# Mutations at a nanobody interface with a putative Se/S carrier protein-like domain

The target is a putative Se/S carrier protein-like domain-containing protein from *Denitrobacterium detoxificans*, and the binder is a nanobody. Structures and binding changes alike were computed by a prediction model; nothing was measured in the lab.

Target sequence: MRLFSGKTETALVVAFDSTASAFAFSDAAGPAGIEGRLVPTPRSLSAGCGMAWRGAPASRESVESLLAAEGIDDARIALLQLK

Starting nanobody sequence: DVQLVESGGGLVQAGGSLRVSCAASGRTFSIYVMGWFRQAPGKEREFVAAITWRSGITYYADSVKGRFTISRDSAKNTVYLQMNSLKPEDTAVYYCAANVNPELVSFRREDGYDYWGQGTQVTVSS

A model of the two together, with the target as the first chain:
């Protein structure tokens, strides 16, 4: 039984090397119907700009398609347990 | 344990085309992403292209966009790289790579891939 410090859930996280990529992705996600938000990069991921996008694991394929459409290939995609 | 074997490399004149293939065997059901990298003499290995296995979403390095096409045949567990409009700077050993851990994916980074082939030489003469 783990110590109870708060509930966690599996989140889909995209870490970006640049703020330009982070904002381009976030700006495109809403119109594409992909729910999520920019967050500080979780400590378990190293990223250049300190900014990441967080959404539901079910959005993974849509997120991957959007990254490809936006020409963003330097992002890192992770499944993380977050609060 | 996935084994990857590249084939189809060779000598081609500048402006020509070549298709290299990578056949996967072993625990192929675990493959999430397949990628192509290349290493020219005296240079570090660099990303060329990647494809997500189930959904077929493709990613390309800027240097090859419009000239190279990655594709897959899931029935044969094989990924292809069609290389058109070849240039002498495309000369390299081409490596196939597989990611089997969807929990962390980095398409262009070598450390995003768990298994690697032995490489196939592509030489573009002027």
């Amino acid at each position: 039984m783990r110590l109870f410090s708060g509930k966690t859930e599996t989140a889909l996280v995209v870490a970006f090397d640049s703020t330009a990529s982070a904002f381009a992705f976030s700006d495109a996600a809403g119109p594409a119907g992909i729910e999520g938000r920019l967050v500080p990069t979780p400590r378990s991921l190293s990223a250049g700009c300190g900014m990441a996008w967080r959404g539901a694991p079910a959005s993974r394929e849509s997120v991957e398609s959007l990254l490809a459409a936006e020409g963003i290939d330097d992002a890192r995609i992770a499944l993380l347990q977050l609060k | 344990d996935v084994q990857l074997v590249e084939s189809g490399g060779g000598l081609v004149q500048a402006g020509g085309s070549l298709r290299v293939s990578c056949a996967a065997s072993g625990r192929t059901f675990s493959i999430y992403v397949m990628g192509w990298f290349r290493q020219a003499p005296g240079k570090e290995r660099e990303f060329v292209a990647a494809i997500t296995w189930r959904s077929g979403i493709t990613y390309y390095a800027d240097s090859v966009k419009g000239r190279f096409t990655i594709s897959r045949d899931s029935a044969k567990n094989t990924v292809y790289l069609q290389m058109n409009s070849l240039k002498p700077e495309d000369t390299a050993v081409y490596y196939c790579a597989a990611n089997v851990n969807p929990e962390l994916v980095s398409f262009r980074r070598e450390d995003g891939y768990d298994y690697w082939g032995q490489g196939t030489q592509v030489t573009v003469s002027s």

Residues are numbered sequentially along each chain, not by an antibody scheme.

## How the starting design sat

In the starting model, the nanobody lay across a helical face of the target and reached a neighbouring loop and strand. The helical side offered Arg60, Glu61, Glu64, Ser65, Leu67 and Ala68; the loop carried Asp73 and Asp74, and the strand Arg76 and Ile77. The surface therefore mixed acidic, basic and small nonpolar patches.

From the binder, CDR1 supplied Tyr32, hydrogen-bonded to the target's Glu64. In CDR2, Ser55 lay against Glu61, Ile57 against Glu64 and Ser65, and Tyr59 against Leu67 and Ala68, with a further hydrogen bond from Tyr59 to the backbone of Glu64. In CDR3, the backbones of Pro102, Glu103 and Val105 bonded to the target's Arg60, Leu79 and Ile77 respectively. Phe107 covered Ile77, Arg108 formed a salt bridge with Asp73, and Arg109 sat uncomfortably near the like-charged Arg76.

## I57P and Y59S

The predicted verdict on I57P with Y59S, both in CDR2, was strongly reduced binding, and the starting design was retained. Ile57 had rested on the target's Glu64 and Ser65, and Tyr59 on Leu67 and Ala68. The model could not place the mutant dependably, so no replacement contacts can be read. Ser59 is much smaller than Tyr and probably could not cover the same nonpolar patch, but the pair does not show which mutation mattered more.

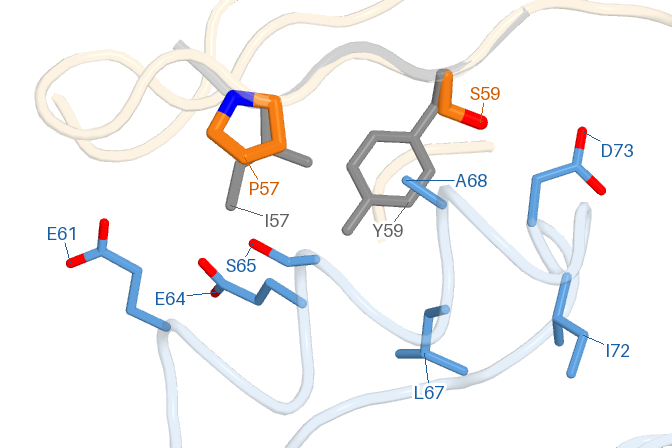
Close-up of I57P and Y59S laid onto the earlier design's pose, with old side chains gray, new ones orange and target residues, including Glu64, Leu67 and Ala68, blue. Dashes in these pictures mark polar contacts in a single prediction; a bond that most other predictions lack is treated as absent in the text.

## S55W, I57V and F107R

Scored together, S55W and I57V in CDR2 and F107R in CDR3 were predicted to be severely detrimental, so none was carried forward. Ser55 had touched the target's Glu61, Ile57 had touched Glu64 and Ser65, and Phe107 had covered Ile77. No trustworthy placement emerged for the mutant. Swapping an aromatic side chain for a charged one beside the target's nonpolar Ile77 may have hurt, though the three mutations cannot be separated.

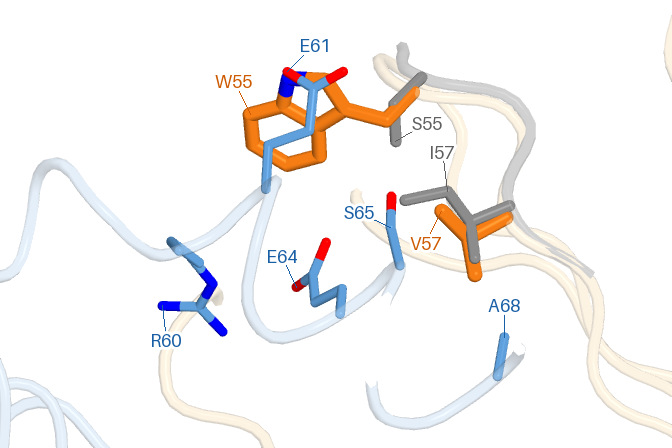
Close-up of S55W and I57V laid onto the earlier design's pose, near the target's Glu61, Glu64 and Ser65.

## E103D and V105Q

Applied to the best design so far, E103D with V105Q in CDR3 strongly disfavored binding in the prediction; the mutant was dropped. Both original residues met the target through their backbones, Glu103 at Leu79 and Val105 at Ile77. A side-chain change need not erase such bonds, yet the model lost its grip on the whole arrangement. One possible reason is that Gln105 put a polar group where a nonpolar one had sat near Ile77.

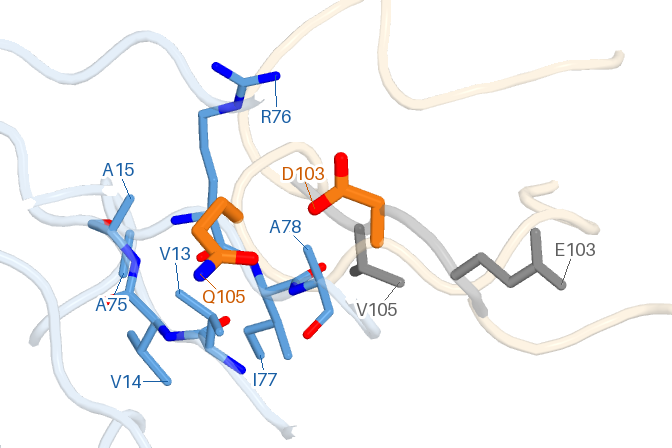
Close-up of E103D and V105Q laid onto the earlier design's pose, with the target's Arg76, Ile77 and Ala78 among the residues drawn.

## Y32S, Y59T and L104I

The set Y32S, Y59T and L104I, spanning all three CDRs, was predicted to underperform the best design so far by a wide margin, which left that design in place. Tyr32 had bonded to the target's Glu64, Tyr59 had bonded to the same residue's backbone and covered Leu67 and Ala68, and Leu104 had only grazed Leu45, Arg76, Ile77 and Ala78. The mutant had no reliable pose. Ser32 is far smaller than Tyr and may have fallen short of Glu64, but the blame cannot be divided among the three.

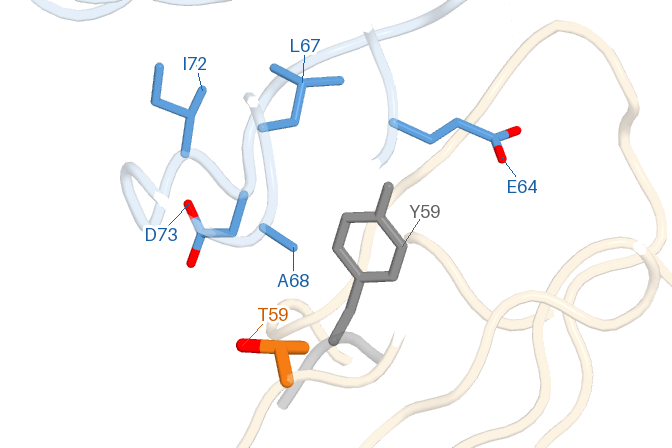
Close-up of Y59T, with the target's Glu64, Leu67 and Ala68 among the residues drawn.

## I57H and Y59N

For the mutant carrying I57H and Y59N, predicted affinity relative to the best design so far fell sharply, and the mutations were discarded. These are the two CDR2 positions that had met the target's Glu64 and Ser65 and, further along, Leu67 and Ala68. Again the modelled complex was too uncertain to interpret. Both new side chains are more polar than those they replaced, which plausibly suits the Leu67 and Ala68 patch poorly; the separate contributions remain unknown.

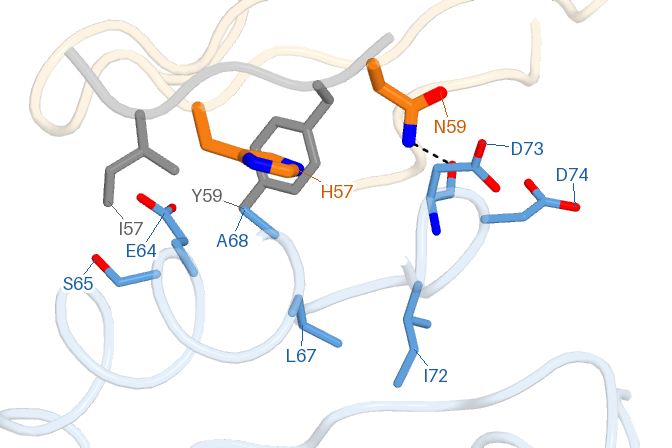
Close-up of I57H and Y59N, with the target's Glu64, Ser65, Leu67 and Ala68 among the residues drawn.

## Y32T, I57T and L104F

The predicted verdict on Y32T, I57T and L104F was greatly reduced binding, so the best design so far stood. Tyr32 had held a hydrogen bond to the target's Glu64, Ile57 had lain on Glu64 and Ser65, and Leu104 had made only marginal contact around Arg76 and Ile77. The model offered no dependable docking for the mutant. Two larger side chains facing the target's helix had become small Thr, which may have weakened that side, although L104F could equally have contributed.

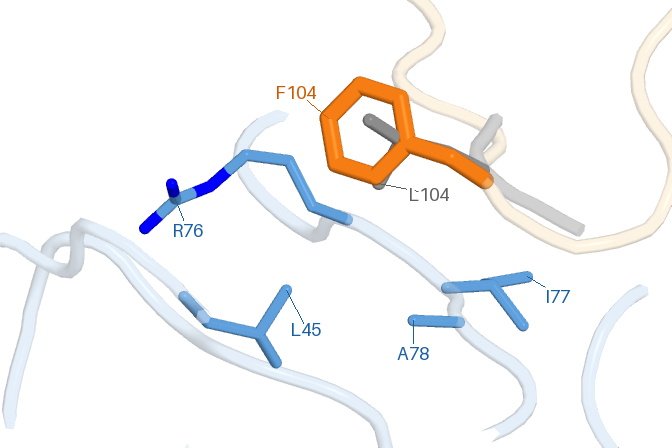
Close-up of L104F near the target's Leu45, Arg76, Ile77 and Ala78.

## P102L and R108K

Scored as a pair, P102L and R108K in CDR3 were predicted to be highly detrimental, and neither was kept. Pro102 had bonded to the target's Arg60 through its backbone, while Arg108 had formed a salt bridge with Asp73 and touched Asp74. The model found no firm pose. Lys keeps the positive charge, and a backbone bond does not obviously require Pro, so the original contacts do not explain so large a loss.

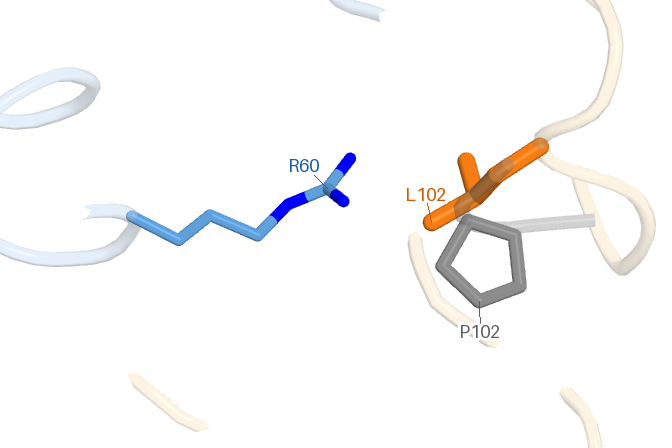
Close-up of P102L laid onto the earlier design's pose, near the target's Arg60.

## I57L

Applied to the best design so far, I57L strongly disfavored binding in the prediction, and Ile57 stayed. This was a single mutation in CDR2, at the residue resting on the target's Glu64 and Ser65. Leu is as nonpolar as Ile and similar in size, yet the complex could not be modelled with confidence. The contacts do not explain the result; nonpolar character alone was evidently not sufficient here.

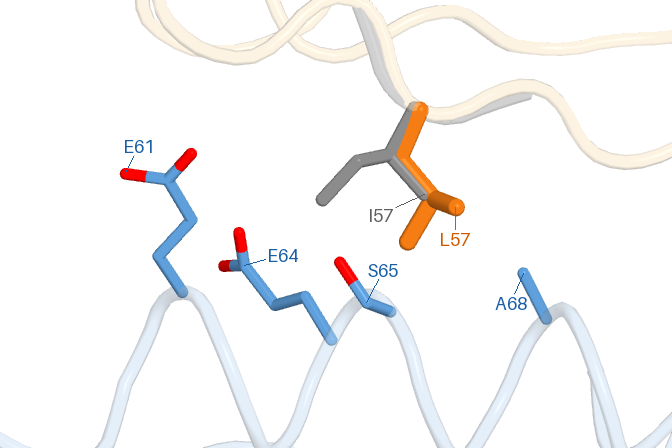
Close-up of I57L laid onto the earlier design's pose, near the target's Glu61, Glu64, Ser65 and Ala68.

## L104V

The single CDR3 mutation L104V was predicted to underperform the best design so far by a large margin, so Leu104 was retained. It had only skimmed the target's Leu45, Arg76, Ile77 and Ala78, but the mutant had no settled pose. Val is smaller than Leu and may have filled the space less well, though such slight contact gives little support for any explanation.

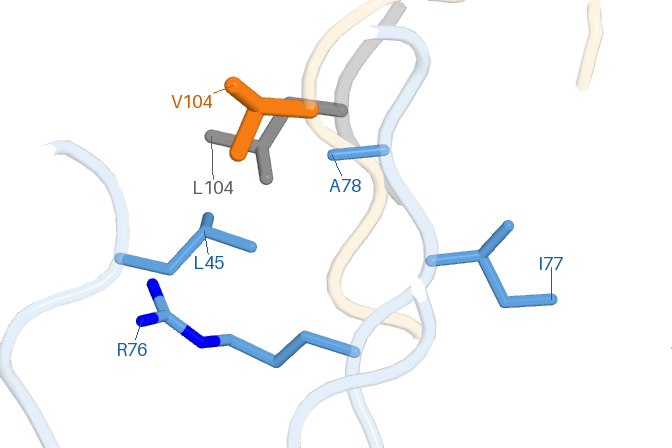
Close-up of L104V near the target's Leu45, Arg76, Ile77 and Ala78.

## T52I

For the T52I mutant, predicted affinity relative to the best design so far rose, and Ile52 was carried forward. Thr52, in CDR2, had made only light contact with the target's Glu64; Ile52 lay firmly against it. Ile has more nonpolar surface than Thr, and the carbon chain of Glu64 can probably accept that surface even though its tip is charged. As a lone mutation, T52I can take the credit for this predicted gain.

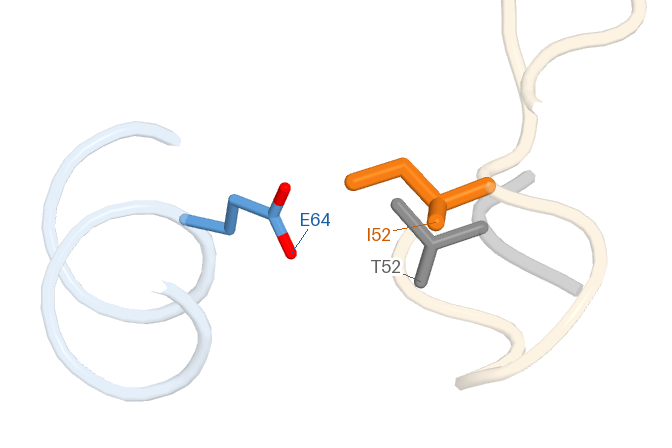
Close-up of T52I beside the target's Glu64.

## Y59G

The predicted verdict on Y59G, now tested beside Ile52, was strongly reduced binding, and the best design so far was unchanged. Tyr59 had bonded to the backbone of the target's Glu64 and covered Leu67 and Ala68. Gly has no side chain with which to do either, a likely reason that the mutant could not be placed with confidence.

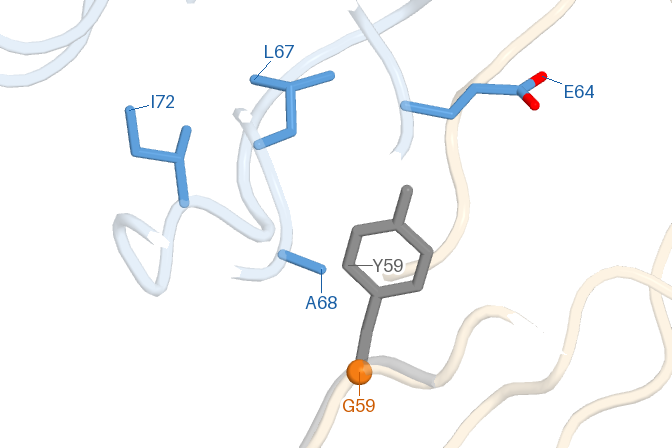
Close-up of Y59G laid onto the earlier design's pose, near the target's Glu64, Leu67, Ala68 and Ile72.

## S106R

Scored alone, the CDR3 mutation S106R was predicted to be severely detrimental, and Ser106 remained. Ser106 had rested against the target's Arg76. Arg106 would have brought a second positive charge to that spot, and repulsion may be why no credible pose appeared.

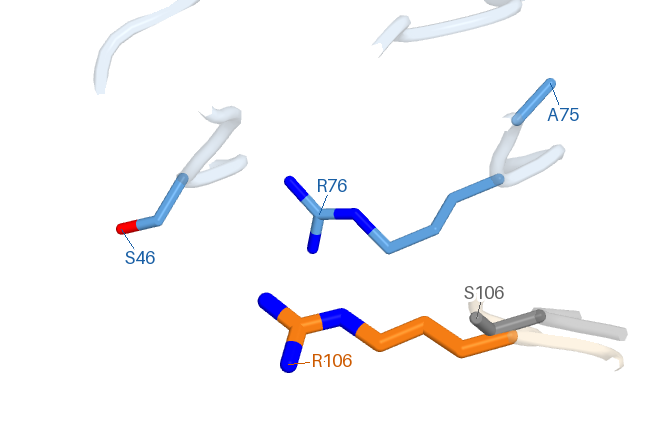
Close-up of S106R near the target's Ser46, Ala75 and Arg76.

## Y59T and V105I

Applied to the best design so far, Y59T with V105I favored binding in the prediction, and both mutations were carried forward. The modelled pose shifted. Thr59 merely brushed the target's Ala68, giving up Tyr59's hydrogen bond and broader contact. Ile105, however, lay against Leu67, Ala75 and Ile77, and its backbone bonded to those of Asp74 and Ala75.

Elsewhere, Tyr32 left Arg60 and settled on Glu64, Ser55 again met Glu61, and Glu103's backbone bond moved from Leu79 to Ile77. Phe47 lost its contact with Asp73. The larger nonpolar Ile105 may have repaid the loss at position 59, but the two mutations arrived together and the credit stays shared.

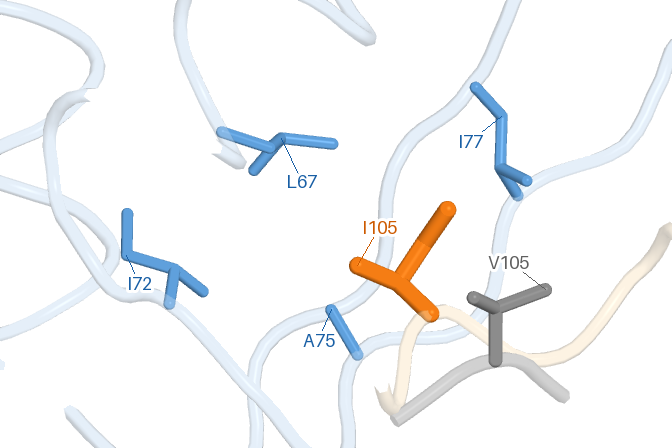
Close-up of V105I, with the old binder laid onto the new pose, near the target's Leu67, Ile72, Ala75 and Ile77.

## I52H

The CDR2 mutation I52H was predicted to underperform the best design so far by a wide margin, so Ile52 was kept. Ile52 had lain against the target's Glu64, and the model could not dock the His52 mutant reliably. Exchanging a nonpolar side chain for a polar ring may have cost that contact. Since polar Thr52 had been tolerated in the starting design, polarity alone does not account for the size of the drop.

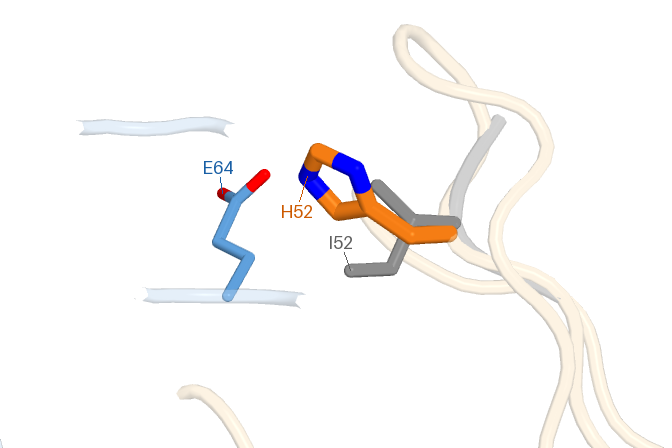
Close-up of I52H laid onto the earlier design's pose, beside the target's Glu64.

## I105V, S106V and D111S

For the mutant carrying I105V, S106V and D111S, predicted affinity relative to the best design so far rose, and all three CDR3 mutations were carried forward. Val105 kept its predecessor's contacts with the target's Leu67, Ala75 and Ile77 and its backbone bond to Ala75, but not the one to Asp74. Val106 lay against Asp73, where Ser106 had barely reached. Asp111 had been near the like-charged Asp74, while Ser111 made no lasting contact.

Arg109's backbone also gained a hydrogen bond to Asp73. Removing the negative charge near Asp74 probably eased repulsion, but the individual contributions were not isolated.

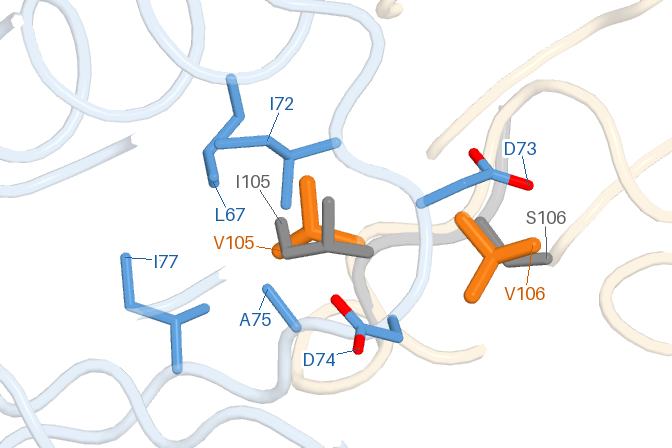
Close-up of I105V and S106V, with the target's Leu67, Asp73, Ala75 and Ile77 among the residues drawn.

## V106R and R109K

The predicted verdict on V106R with R109K was reduced binding, a plain loss, and the best design so far was left as it was. Here the pose could be read. Arg106 gave up Val106's contact with the target's Asp73 for a salt bridge to Asp17, but also came close to Arg76. Lys109 touched Asp73 without the backbone hydrogen bond that Arg109 had made. Repulsion from Arg76 may have offset the new salt bridge, though R109K could also have contributed.

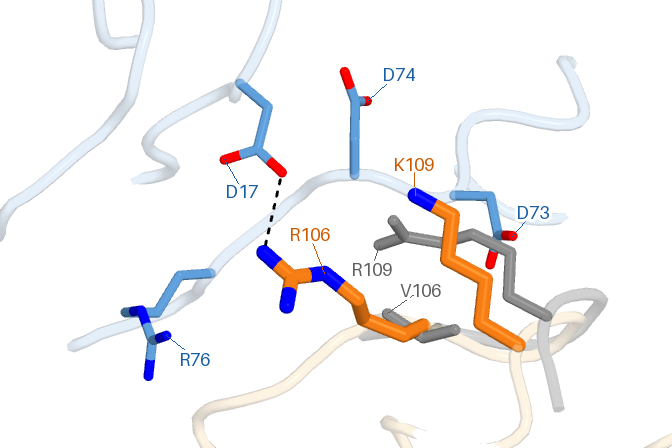
Close-up of V106R and R109K near the target's Asp17, Asp73, Asp74 and Arg76.

## I52F, T59V and P102L

Scored together, I52F and T59V in CDR2 and P102L in CDR3 were predicted to be strongly detrimental, and none was adopted. Ile52 had covered the target's Glu64, Thr59 had hardly met Ala68, and Pro102's backbone had bonded to Arg60. The mutant had no convincing pose. Phe52 is bulkier than Ile and may have fitted poorly, but the contacts do not identify which mutation was responsible.

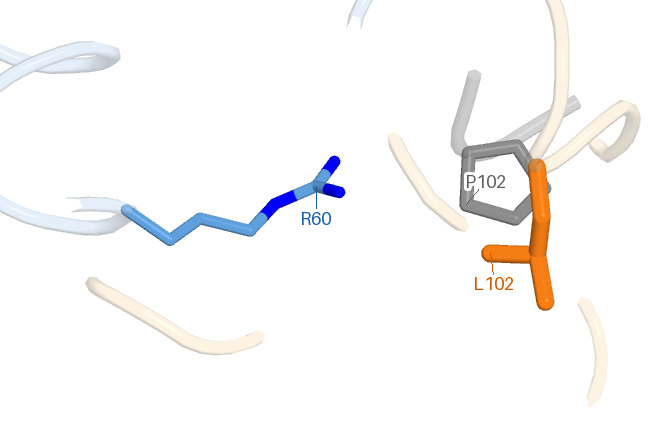
Close-up of P102L laid onto the earlier design's pose, near the target's Arg60.

## Y32I

Applied to the best design so far, Y32I strongly disfavored binding in the prediction, and Tyr32 stayed. By this stage Tyr32, in CDR1, was hydrogen-bonded to both Arg60 and Glu64 of the target and lay against Glu64. The nonpolar side chain of Ile cannot form those hydrogen bonds, which probably contributed to the loss of a dependable pose.

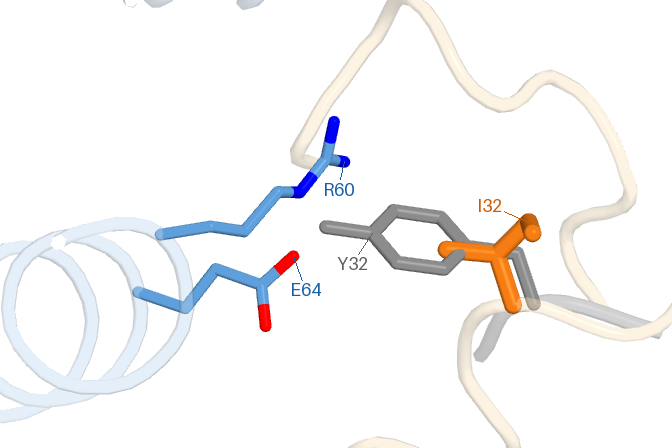
Close-up of Y32I near the target's Arg60 and Glu64.

## Y32H and V105I

The pair Y32H and V105I was predicted to underperform the best design so far by a wide margin and was not carried forward. His32 only grazed the target's Arg60 and Glu64, losing Tyr32's hydrogen bonds. Ile105 kept all of Val105's contacts with Leu67, Ala75 and Ile77. Arg109 gained contact with Asp74, while Val106 lost Asp73. The smaller His ring may have been a poor stand-in for Tyr, although the paired mutation prevents a firm assignment.

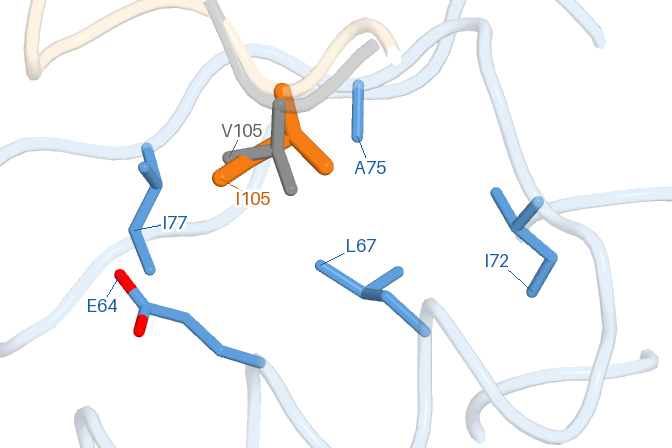
Close-up of V105I, with the target's Leu67, Ala75 and Ile77 among the residues drawn.

## The final design

The overall best was the mutant that brought in I105V, S106V and D111S. Relative to the start it carries T52I, Y59T, S106V and D111S, with position 105 back to its original Val. It was predicted to bind far better than the starting design, with a confident modelled interface.

Final nanobody sequence: DVQLVESGGGLVQAGGSLRVSCAASGRTFSIYVMGWFRQAPGKEREFVAAIIWRSGITTYADSVKGRFTISRDSAKNTVYLQMNSLKPEDTAVYYCAANVNPELVVFRRESGYDYWGQGTQVTVSS

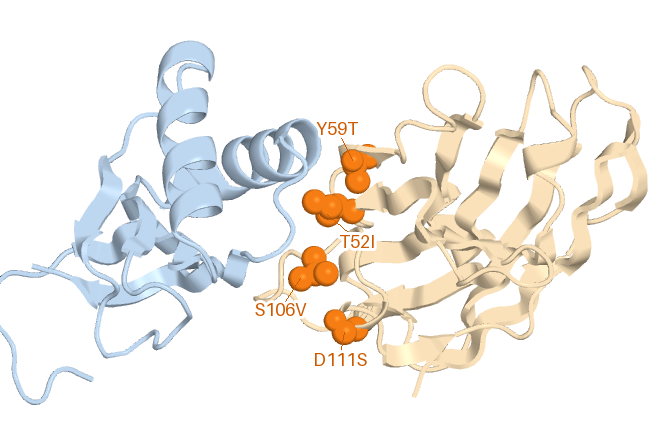
The whole final complex, with the target pale blue, the binder pale orange and the side chains that differ from the start shown as orange spheres.

## What this target wants from a binder

The predictions favor a Tyr at position 32, able to hydrogen-bond with the target's Arg60 and Glu64 while lying against Glu64. Ile failed there alone, and Ser, Thr and His failed in combinations. Position 52 favors Ile against Glu64: it improved on Thr by itself, His was much worse, and Phe failed only in company. Ile57 should stay. Even Leu was strongly disfavored, for reasons the contacts do not reveal.

Position 59 depends on its surroundings. Gly was costly beside Val105 in the earlier pose, whereas Thr was accepted together with V105I and remained when Val105 returned. Position 105 favors a branched nonpolar side chain, Val or Ile, facing Leu67, Ala75 and Ile77; Gln failed, though only alongside E103D. Leu104 is best left alone, since Val was much worse despite the slight contact originally seen there.

Near the acidic loop, Val106 against Asp73 belongs to the best design, but its benefit was never isolated. Arg at 106 should be avoided because it brings positive charge close to the target's Arg76; it did badly alone and again when paired with R109K. Removing Asp111, near Asp74, accompanied a predicted gain and makes sense on charge grounds, with the same caveat about shared credit. Pro102 and Arg108 are also prudent to keep, though their replacements were tested only in combinations.

Overall, the predictions favor a Tyr and nonpolar side chains along the helix, compact nonpolar residues over Leu67, Ala75 and Ile77, and close attention to charge: no added positive charge beside Arg76, and no needless negative charge beside Asp74.